The target was a polymerase beta nucleotidyltransferase domain-containing protein from Ignavibacteria.

Target sequence: MNKAELKNKIVDSLKGEKEIERIIIFGSFNKSKSPNDIDIAVVQNSSDNYLTLALKYRKLIRNISKEIAVDIFPIVGKNKNSFFTSEVASGEVIYARGN

Starting nanobody, numbered sequentially rather than by an antibody scheme: EVQLVESGGGLVQPGRSLTLSCAASGFTISNYLMTWYRQAPGKQRELVAFIGERYGLYEDSVKGRFTISRDNAKNSIYLQMNSLRPEDTALYYCAAELRRPAYDSDEPDYWGQGTQVTVSS

Backbone model:
């Protein structure tokens, strides 16, 4: 499965969730010719706790995670972890609500 | 036999620090999403922090105070807890979930027994 097909499947699996504002690919995925994993940040505005969101998103992308290791991170727009925020800020936005 | 064993809990005063450890045996953590949960009396178990291969994510109430880390060579994860508050009082558990699961599941693959953290004057 090529990178573009993988990104499209990720978006299609997640975009139906109303709380999702953006989906961001970050880390080494786009920098590698043969990536072994993918890091996904899901910017969202839910009032649910992280466990509920993490489990929901991991379940929604299970078919993708069977093909490539996925670390998926529900975040709010104001993440105070400066290193993690910097990595996500320089990531590729593959979905934005209102496009 | 697969085991996750937490340690490092205890009774401390507010504002102090603790480091929790979670040691795995019977499997290698390198292929796992590793997670710290906690459960206070009368409450549901809640996520505290998790770490994938390189990055951690934190529950909002612990951001800036807690740091999760992994040491694949020691087959362990850690939770550094600074500026502890009474509301951090809970039984703390580690858990492991395969990053490339073979089956659909709503639960982690392995759970530890927990280590008690009590923050009180």
């Amino acid at each position: 499965m090529n990178k573009a097909e993988l990104k499209n499947k990720i978006v299609d699996s997640l975009k139906g969730e109303k709380e999702i504002e953006r989906i961001i690919i970050f880390g080494s995925f786009n920098k590698s010719k043969s990536p072994n994993d993918i890091d996904i940040a899901v910017v969202q505005n839910s009032s649910d706790n992280y466990l509920t969101l993490a489990l929901k998103y991991r379940k929604l992308i299970r078919n993708i995670s069977k093909e490539i290791a996925v670390d998926i991170f529900p975040i709010v727009g104001k993440n105070k972890n400066s290193f993690f925020t910097s990595e996500v800020a320089s990531g590729e936005v593959i979905y934005a609500r209102g496009n | 036999e697969v085991q996750l064993v937490e340690s490092g809990g205890g009774l401390v005063q507010p504002g102090r620090s603790l480091t929790l450890s979670c040691a795995a045996s019977g499997f290698t953590i390198s292929n796992y999403l590793m997670t710290w949960y906690r459960q206070a009396p009368g409450k549901q178990r809640e996520l505290v922090a998790f770490i994938g291969e390189r990055y951690g994510l934190y529950e909002d109430s612990v951001k800036g105070r807690f740091t999760i880390s992994r040491d694949n060579a020691k087959n362990s994860i850690y939770l550094q807890m600074n500026s502890l508050r009474p509301e951090d009082t809970a039984l703390y558990y580690c858990a492991a979930e395969l990053r490339r699961p073979a089956y659909d599941s709503d639960e982690p693959d392995y759970w530890g027994q927990g280590t008690q953290v009590t923050v009180s004057s």

All structures and binding effects described here were computed, and only experiments could confirm them.

Round 1 introduced F50W/D104W, which scored far below the starting design, the initial template. In the binder's CDR2, Phe50 had rested against target Phe73, while Asp104 in CDR3 had formed a salt bridge with target Arg62. The variant could not be placed reliably on the target. Extra bulk or the lost charge might have been responsible, but the two mutations were not tested separately.

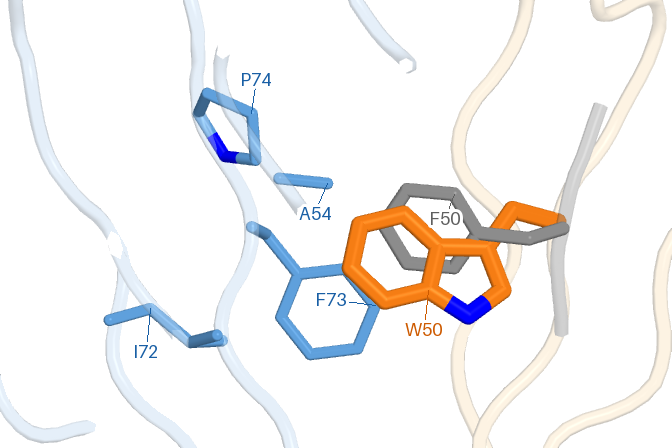
F50W near target Ala54, Ile72, Phe73 and Pro74, with the old side chain gray, the new one orange and target residues blue. In every panel, a dashed line is a polar contact in that particular model; some don't hold up in repeat predictions, and the text doesn't count them.

In round 2, L57F/R100E was predicted to be tolerated, scoring about level with the template, which was kept. Binder Leu57 had touched target Phe73, Pro74, Ile75 and Phe84; in a shifted pose, Phe57 met Tyr50, Ala54, Ile72 and Phe73. Binder Glu100 lay against target Lys66 without the arginine's hydrogen bonds to the backbone of Lys66 and Glu67. New contacts, including those of binder Phe50 with target Leu51 and Ala54, may have offset the losses.

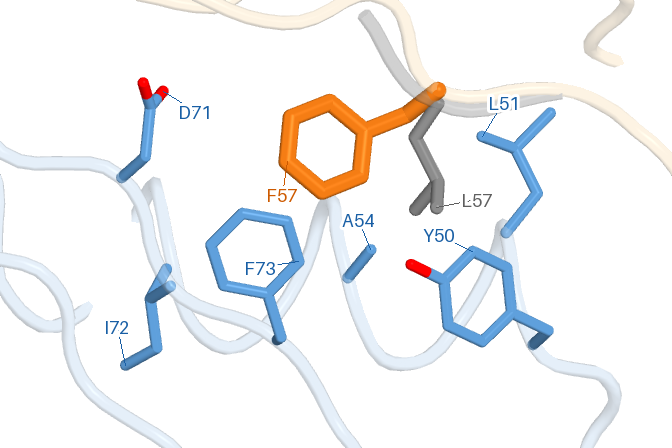
L57F near target Tyr50, Ala54, Ile72 and Phe73, with the old binder laid onto the new pose.

R54Y/R99V, in round 3, was predicted to impair binding severely. Binder Arg54 had paired with target Asp39, and binder Arg99 with target Asp37 and Asp71. Neither tyrosine nor valine could supply a positive charge to this acidic patch, a plausible reason why no dependable binding pose emerged.

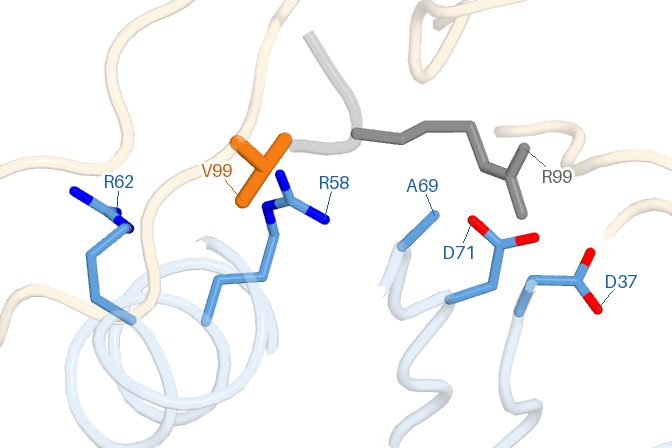
R99V near target Asp37, Ala69 and Asp71, with the variant laid onto the template's pose.

Round 4 tested L57V/R100L, and the pair scored far below the template. The complex was too uncertain to read new contacts from. The shorter valine may have reached less of the hydrophobic surface around target Phe73 and Phe84, and a leucine side chain could not reproduce the hydrogen bonds of binder Arg100. Those bonds had also vanished in round 2, however, so their loss was at best a partial explanation.

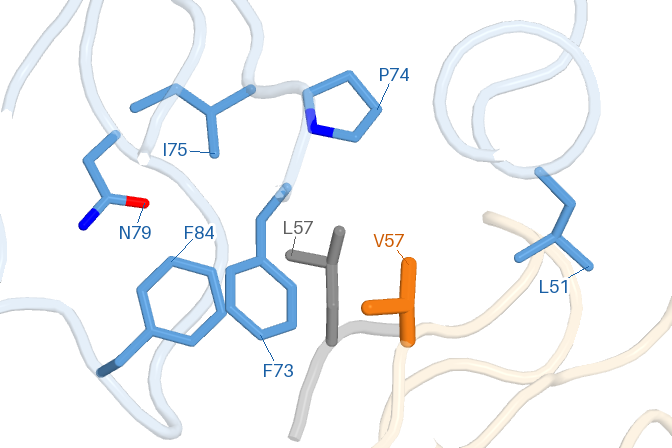
L57V beside target Phe73, Pro74, Ile75 and Phe84.

The CDR3 mutations of round 5, P101A/Y103N, were predicted to improve binding, and both entered the template. Binder Pro101 had only grazed target Arg62, Ser65 and Lys66. Ala101 settled against the latter two and made a backbone-to-backbone hydrogen bond with Ser65, perhaps helped by the amide hydrogen that proline lacks. Binder Asn103, like the tyrosine before it, hardly met the target. Elsewhere, binder Arg99 gained a backbone hydrogen bond with target Val70, so the benefit may have involved a wider adjustment of the loop.

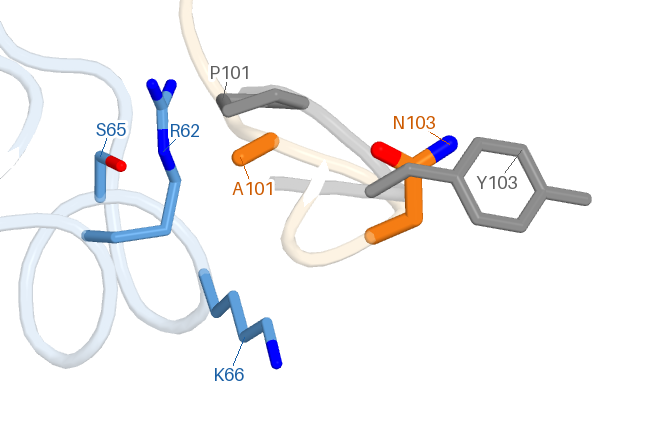
P101A/Y103N beside target Arg62, Ser65 and Lys66.

Round 6 brought E53K/L57A, which scored above the template and replaced it. Binder Glu53 had held a negative charge close to target Asp37 and Asp71. Lys53 kept the backbone hydrogen bond to Asp71 and added a salt bridge with Asp37. Binder Leu57, by then touching target Tyr50 and Pro74, retained only Tyr50 on becoming alanine. Turning repulsion into attraction was the likelier source of the gain, although no variant isolated it.

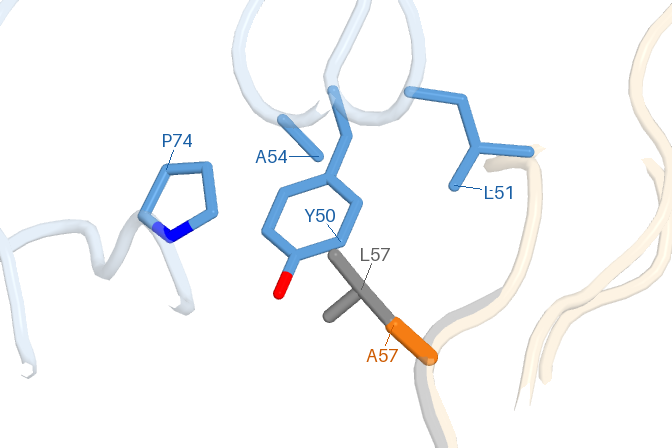
L57A near target Tyr50, Leu51, Ala54 and Pro74.

R100K/D104Q followed in round 7 and was predicted to be damaging. Binder Lys100 still lay along target Glu67, Ile68 and Ala69, but lacked the arginine's hydrogen bonds to the target backbone. Binder Asp104 had formed a salt bridge with target Lys66, whereas neutral Gln104 merely brushed Arg62. Binder Ala101 also lost its packing against target Ser65 and Lys66. Together, two conservative mutations appeared to loosen this stretch of CDR3, and neither was kept.

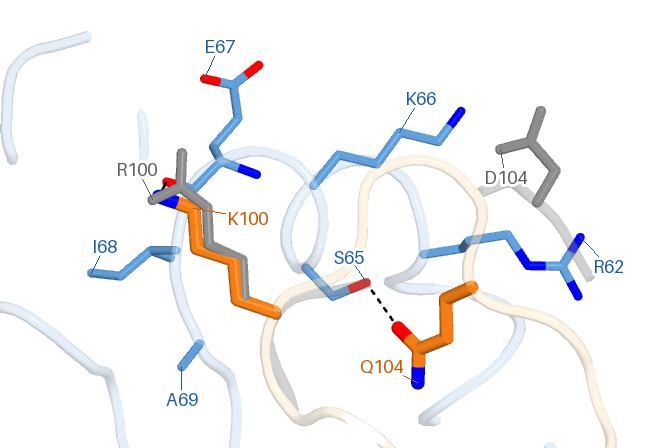
R100K/D104Q with target Arg62 and the segment from Ser65 to Ala69.

With L33E/F50Q, round 8 scored far below the template. Binder Leu33 in CDR1 had leaned on target Arg58, and binder Phe50 had covered target Leu51, Ala54 and Phe73. A glutamate might in principle have paired with Arg58, but the variant yielded no trustworthy pose. Polar side chains were probably poor substitutes here, since burying them costs favorable interactions with water.

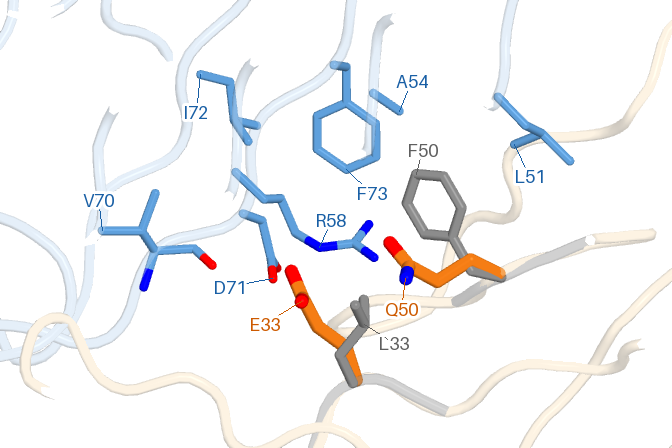
L33E/F50Q near target Leu51, Ala54, Arg58 and Phe73, with the variant laid onto the template's pose.

In round 9, K53Y/E59T was predicted to impair binding greatly. Binder Tyr53 preserved the backbone hydrogen bond to target Asp71 but gave up the lysine's salt bridge with Asp37. Binder Glu59 had hydrogen-bonded to target Asn49, while the shorter Thr59 found no lasting partner. Each mutation thus removed a polar interaction, and either or both could have caused the drop.

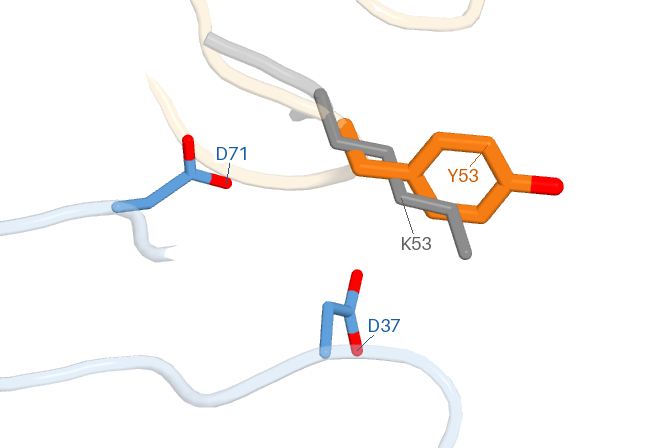
K53Y beside target Asp37 and Asp71.

Round 10 combined G52Q/A101P, a pair predicted to be advantageous and carried into the template. Binder Gly52 had scarcely reached target Asp71; Gln52 lay against Asp71 and Phe73 and hydrogen-bonded to the backbone of Ile72. The restored binder Pro101 lost alanine's hydrogen bond but fitted against target Arg62, Ser65 and Lys66.

Nearby, binder Phe50 left target Phe73 and gained Leu55 and Arg58, while binder Lys53 lost its backbone bond to target Asp71 and added a salt bridge with Asp39. Filling the space beside the target strand plausibly helped, though the proline's share could not be separated out.

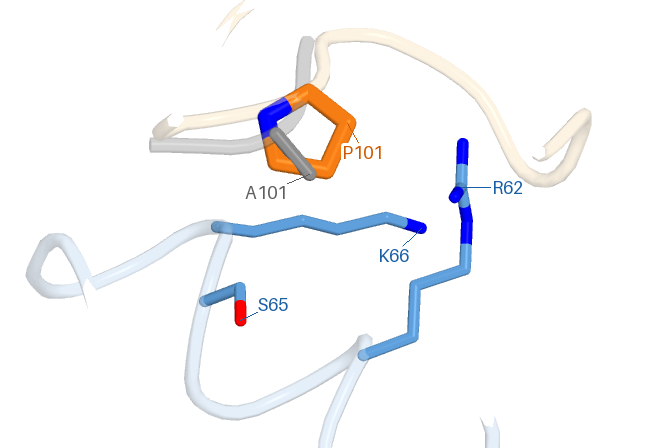
A101P beside target Arg62, Ser65 and Lys66.

R100W/D106T, the round 11 variant, scored far below the template. Binder Arg100 had contacted target Ile68 and Ala69, but tryptophan kept only Ala69. Binder Thr106 came against target Arg62, where aspartate had only skimmed Lys59 and Arg62. Binder Phe50 also parted from target Arg58, and binder Pro101 from target Lys66. These modest contact changes did not readily explain so large a decline.

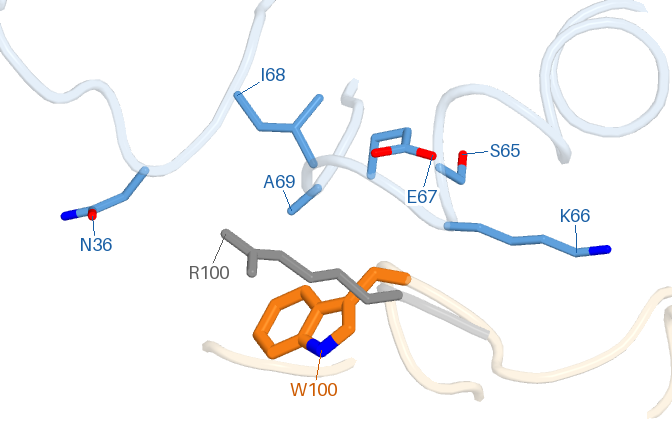
R100W near target Asn36 and the segment from Ser65 to Ala69.

For round 12, K53L/Y55R was predicted to be highly damaging. Binder Lys53 had formed salt bridges with target Asp37, Asp39 and Asp71, and leucine put an uncharged hydrocarbon against that patch. Binder Tyr55 had nestled among target Phe73, Phe83 and Phe84, of which arginine retained only Phe73. Both replacements seemed chemically mismatched to their surroundings, and a new salt bridge from binder Arg54 to target Asp39 did not make up the difference.

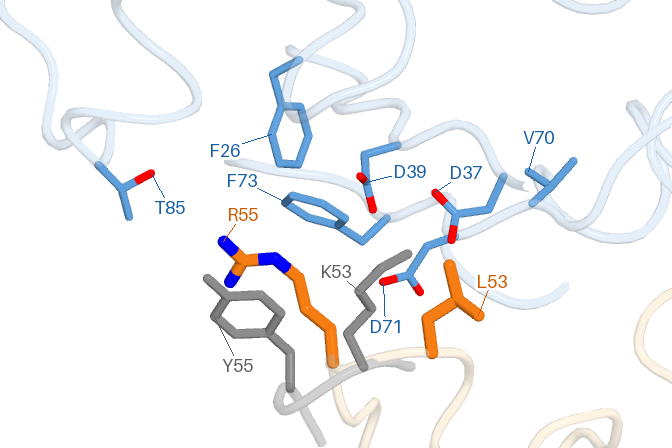
K53L/Y55R near target Asp37, Asp39, Val70, Asp71 and Phe73.

Round 13 made Q52I/P101D, which scored far below the template and left the binding geometry unresolved. Branched, nonpolar isoleucine had no side-chain amide to offer the backbone of target Ile72, the partner of binder Gln52. Aspartate at binder position 101 removed the ring that had fitted against target Arg62, Ser65 and Lys66. Either loss might have mattered, and any attraction to those basic residues was evidently insufficient.

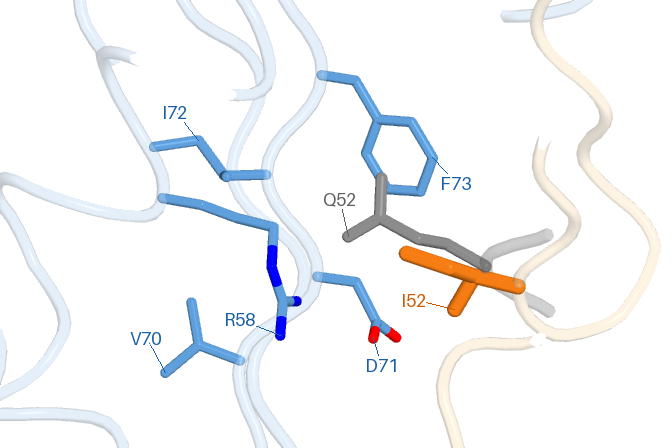
Q52I beside target Arg58 and the strand from Val70 to Phe73.

Q52N/E97A, in round 14, was predicted to impair binding sharply. Again, no reliable pose was found. Asparagine preserved the amide of binder Gln52 on a side chain one carbon shorter, possibly too short to reach the backbone of target Ile72. Alanine simultaneously removed the charge with which binder Glu97 had paired with target Arg62.

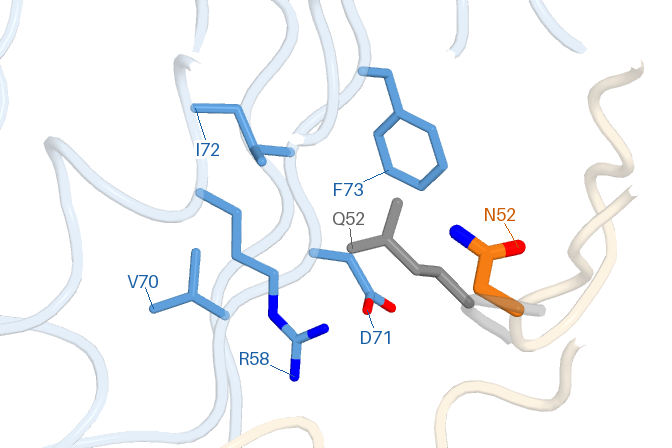
Q52N near target Arg58, Asp71, Ile72 and Phe73.

In round 15, Q52W/R99P scored far below the template, with no convincing placement on the target. Tryptophan may have been too large for the space that binder Gln52 occupied beside target Asp71 and Phe73. Proline could not replace the salt bridges from binder Arg99 to target Asp37 and Asp71, and might also have distorted CDR3.

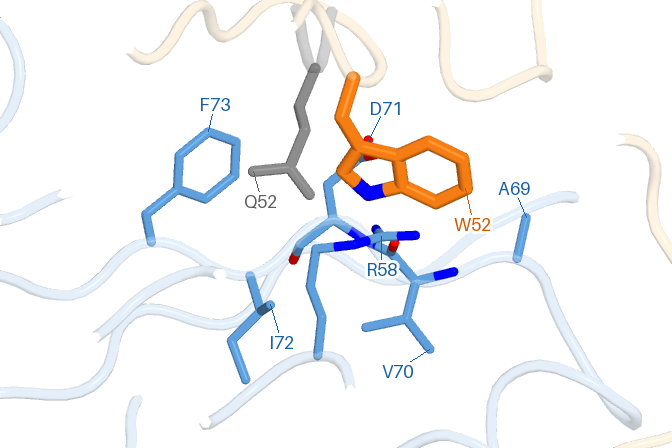
Q52W near target Asp71, Ile72 and Phe73, with the variant laid onto the template's pose.

Round 16 paired E97A/D106L, which was predicted to be tolerated, scoring about the same as the template without replacing it. Binder Ala97 lost the salt bridge to target Arg62, while binder Leu106 rested against target Lys59 and Arg62, residues that aspartate had hardly reached. This pointed toward Q52N as the main problem in round 14, although Leu106 might have compensated here for a real cost of E97A.

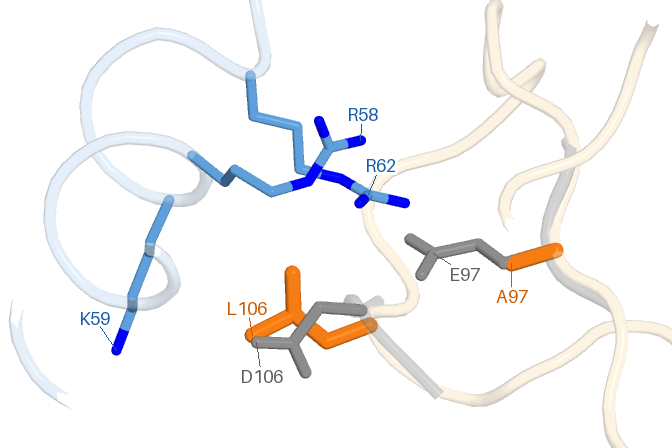
E97A/D106L near target Arg58, Lys59 and Arg62.

The best design overall was the template from round 10, which scored far above the start. It carried G52Q/E53K/L57A/Y103N, position 101 having returned to proline.

Final sequence: EVQLVESGGGLVQPGRSLTLSCAASGFTISNYLMTWYRQAPGKQRELVAFIQKRYGAYEDSVKGRFTISRDNAKNSIYLQMNSLRPEDTALYYCAAELRRPANDSDEPDYWGQGTQVTVSS

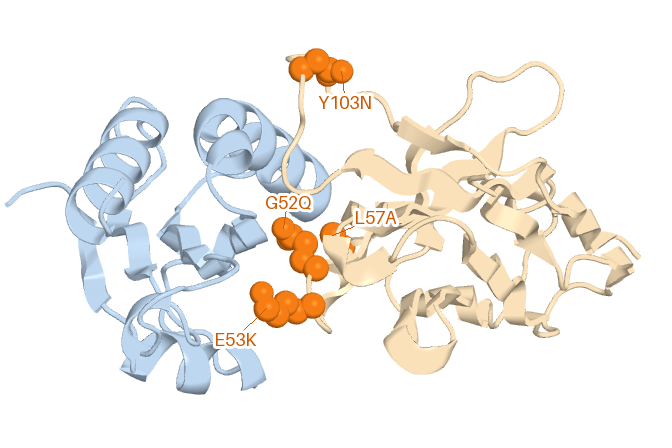
The whole final complex, with the target pale blue, the binder pale orange and side chains that differ from the start as orange spheres.

Taken together, the predictions favored positive side chains at binder positions 53 and 99, facing the target's acidic patch of Asp37, Asp39 and Asp71. At binder position 52 they favored glutamine, whose length and amide appeared to suit the backbone of target Ile72. Nonpolar contact came from binder Leu33, Leu47 and Phe50 along the target helix bearing Leu51, Leu55 and Arg58, and from binder Tyr55 among target Phe73, Phe83 and Phe84. A small alanine sufficed at binder position 57. In CDR3, the preferred arrangement set binder Arg100 against target Ile68 and Ala69, with binder Pro101 and acidic Asp104 meeting target Lys66.

The predictions disfavored variants that removed the positive charge at binder position 53 or 99, replaced Gln52 with a shorter, branched or bulky residue, made positions 33 and 50 polar, exchanged Tyr55 for arginine, or neutralized Asp104. Replacing binder Arg100 was tolerated only alongside L57F, in a shifted pose. Because every round changed two residues, these preferences applied most securely to the combinations tested.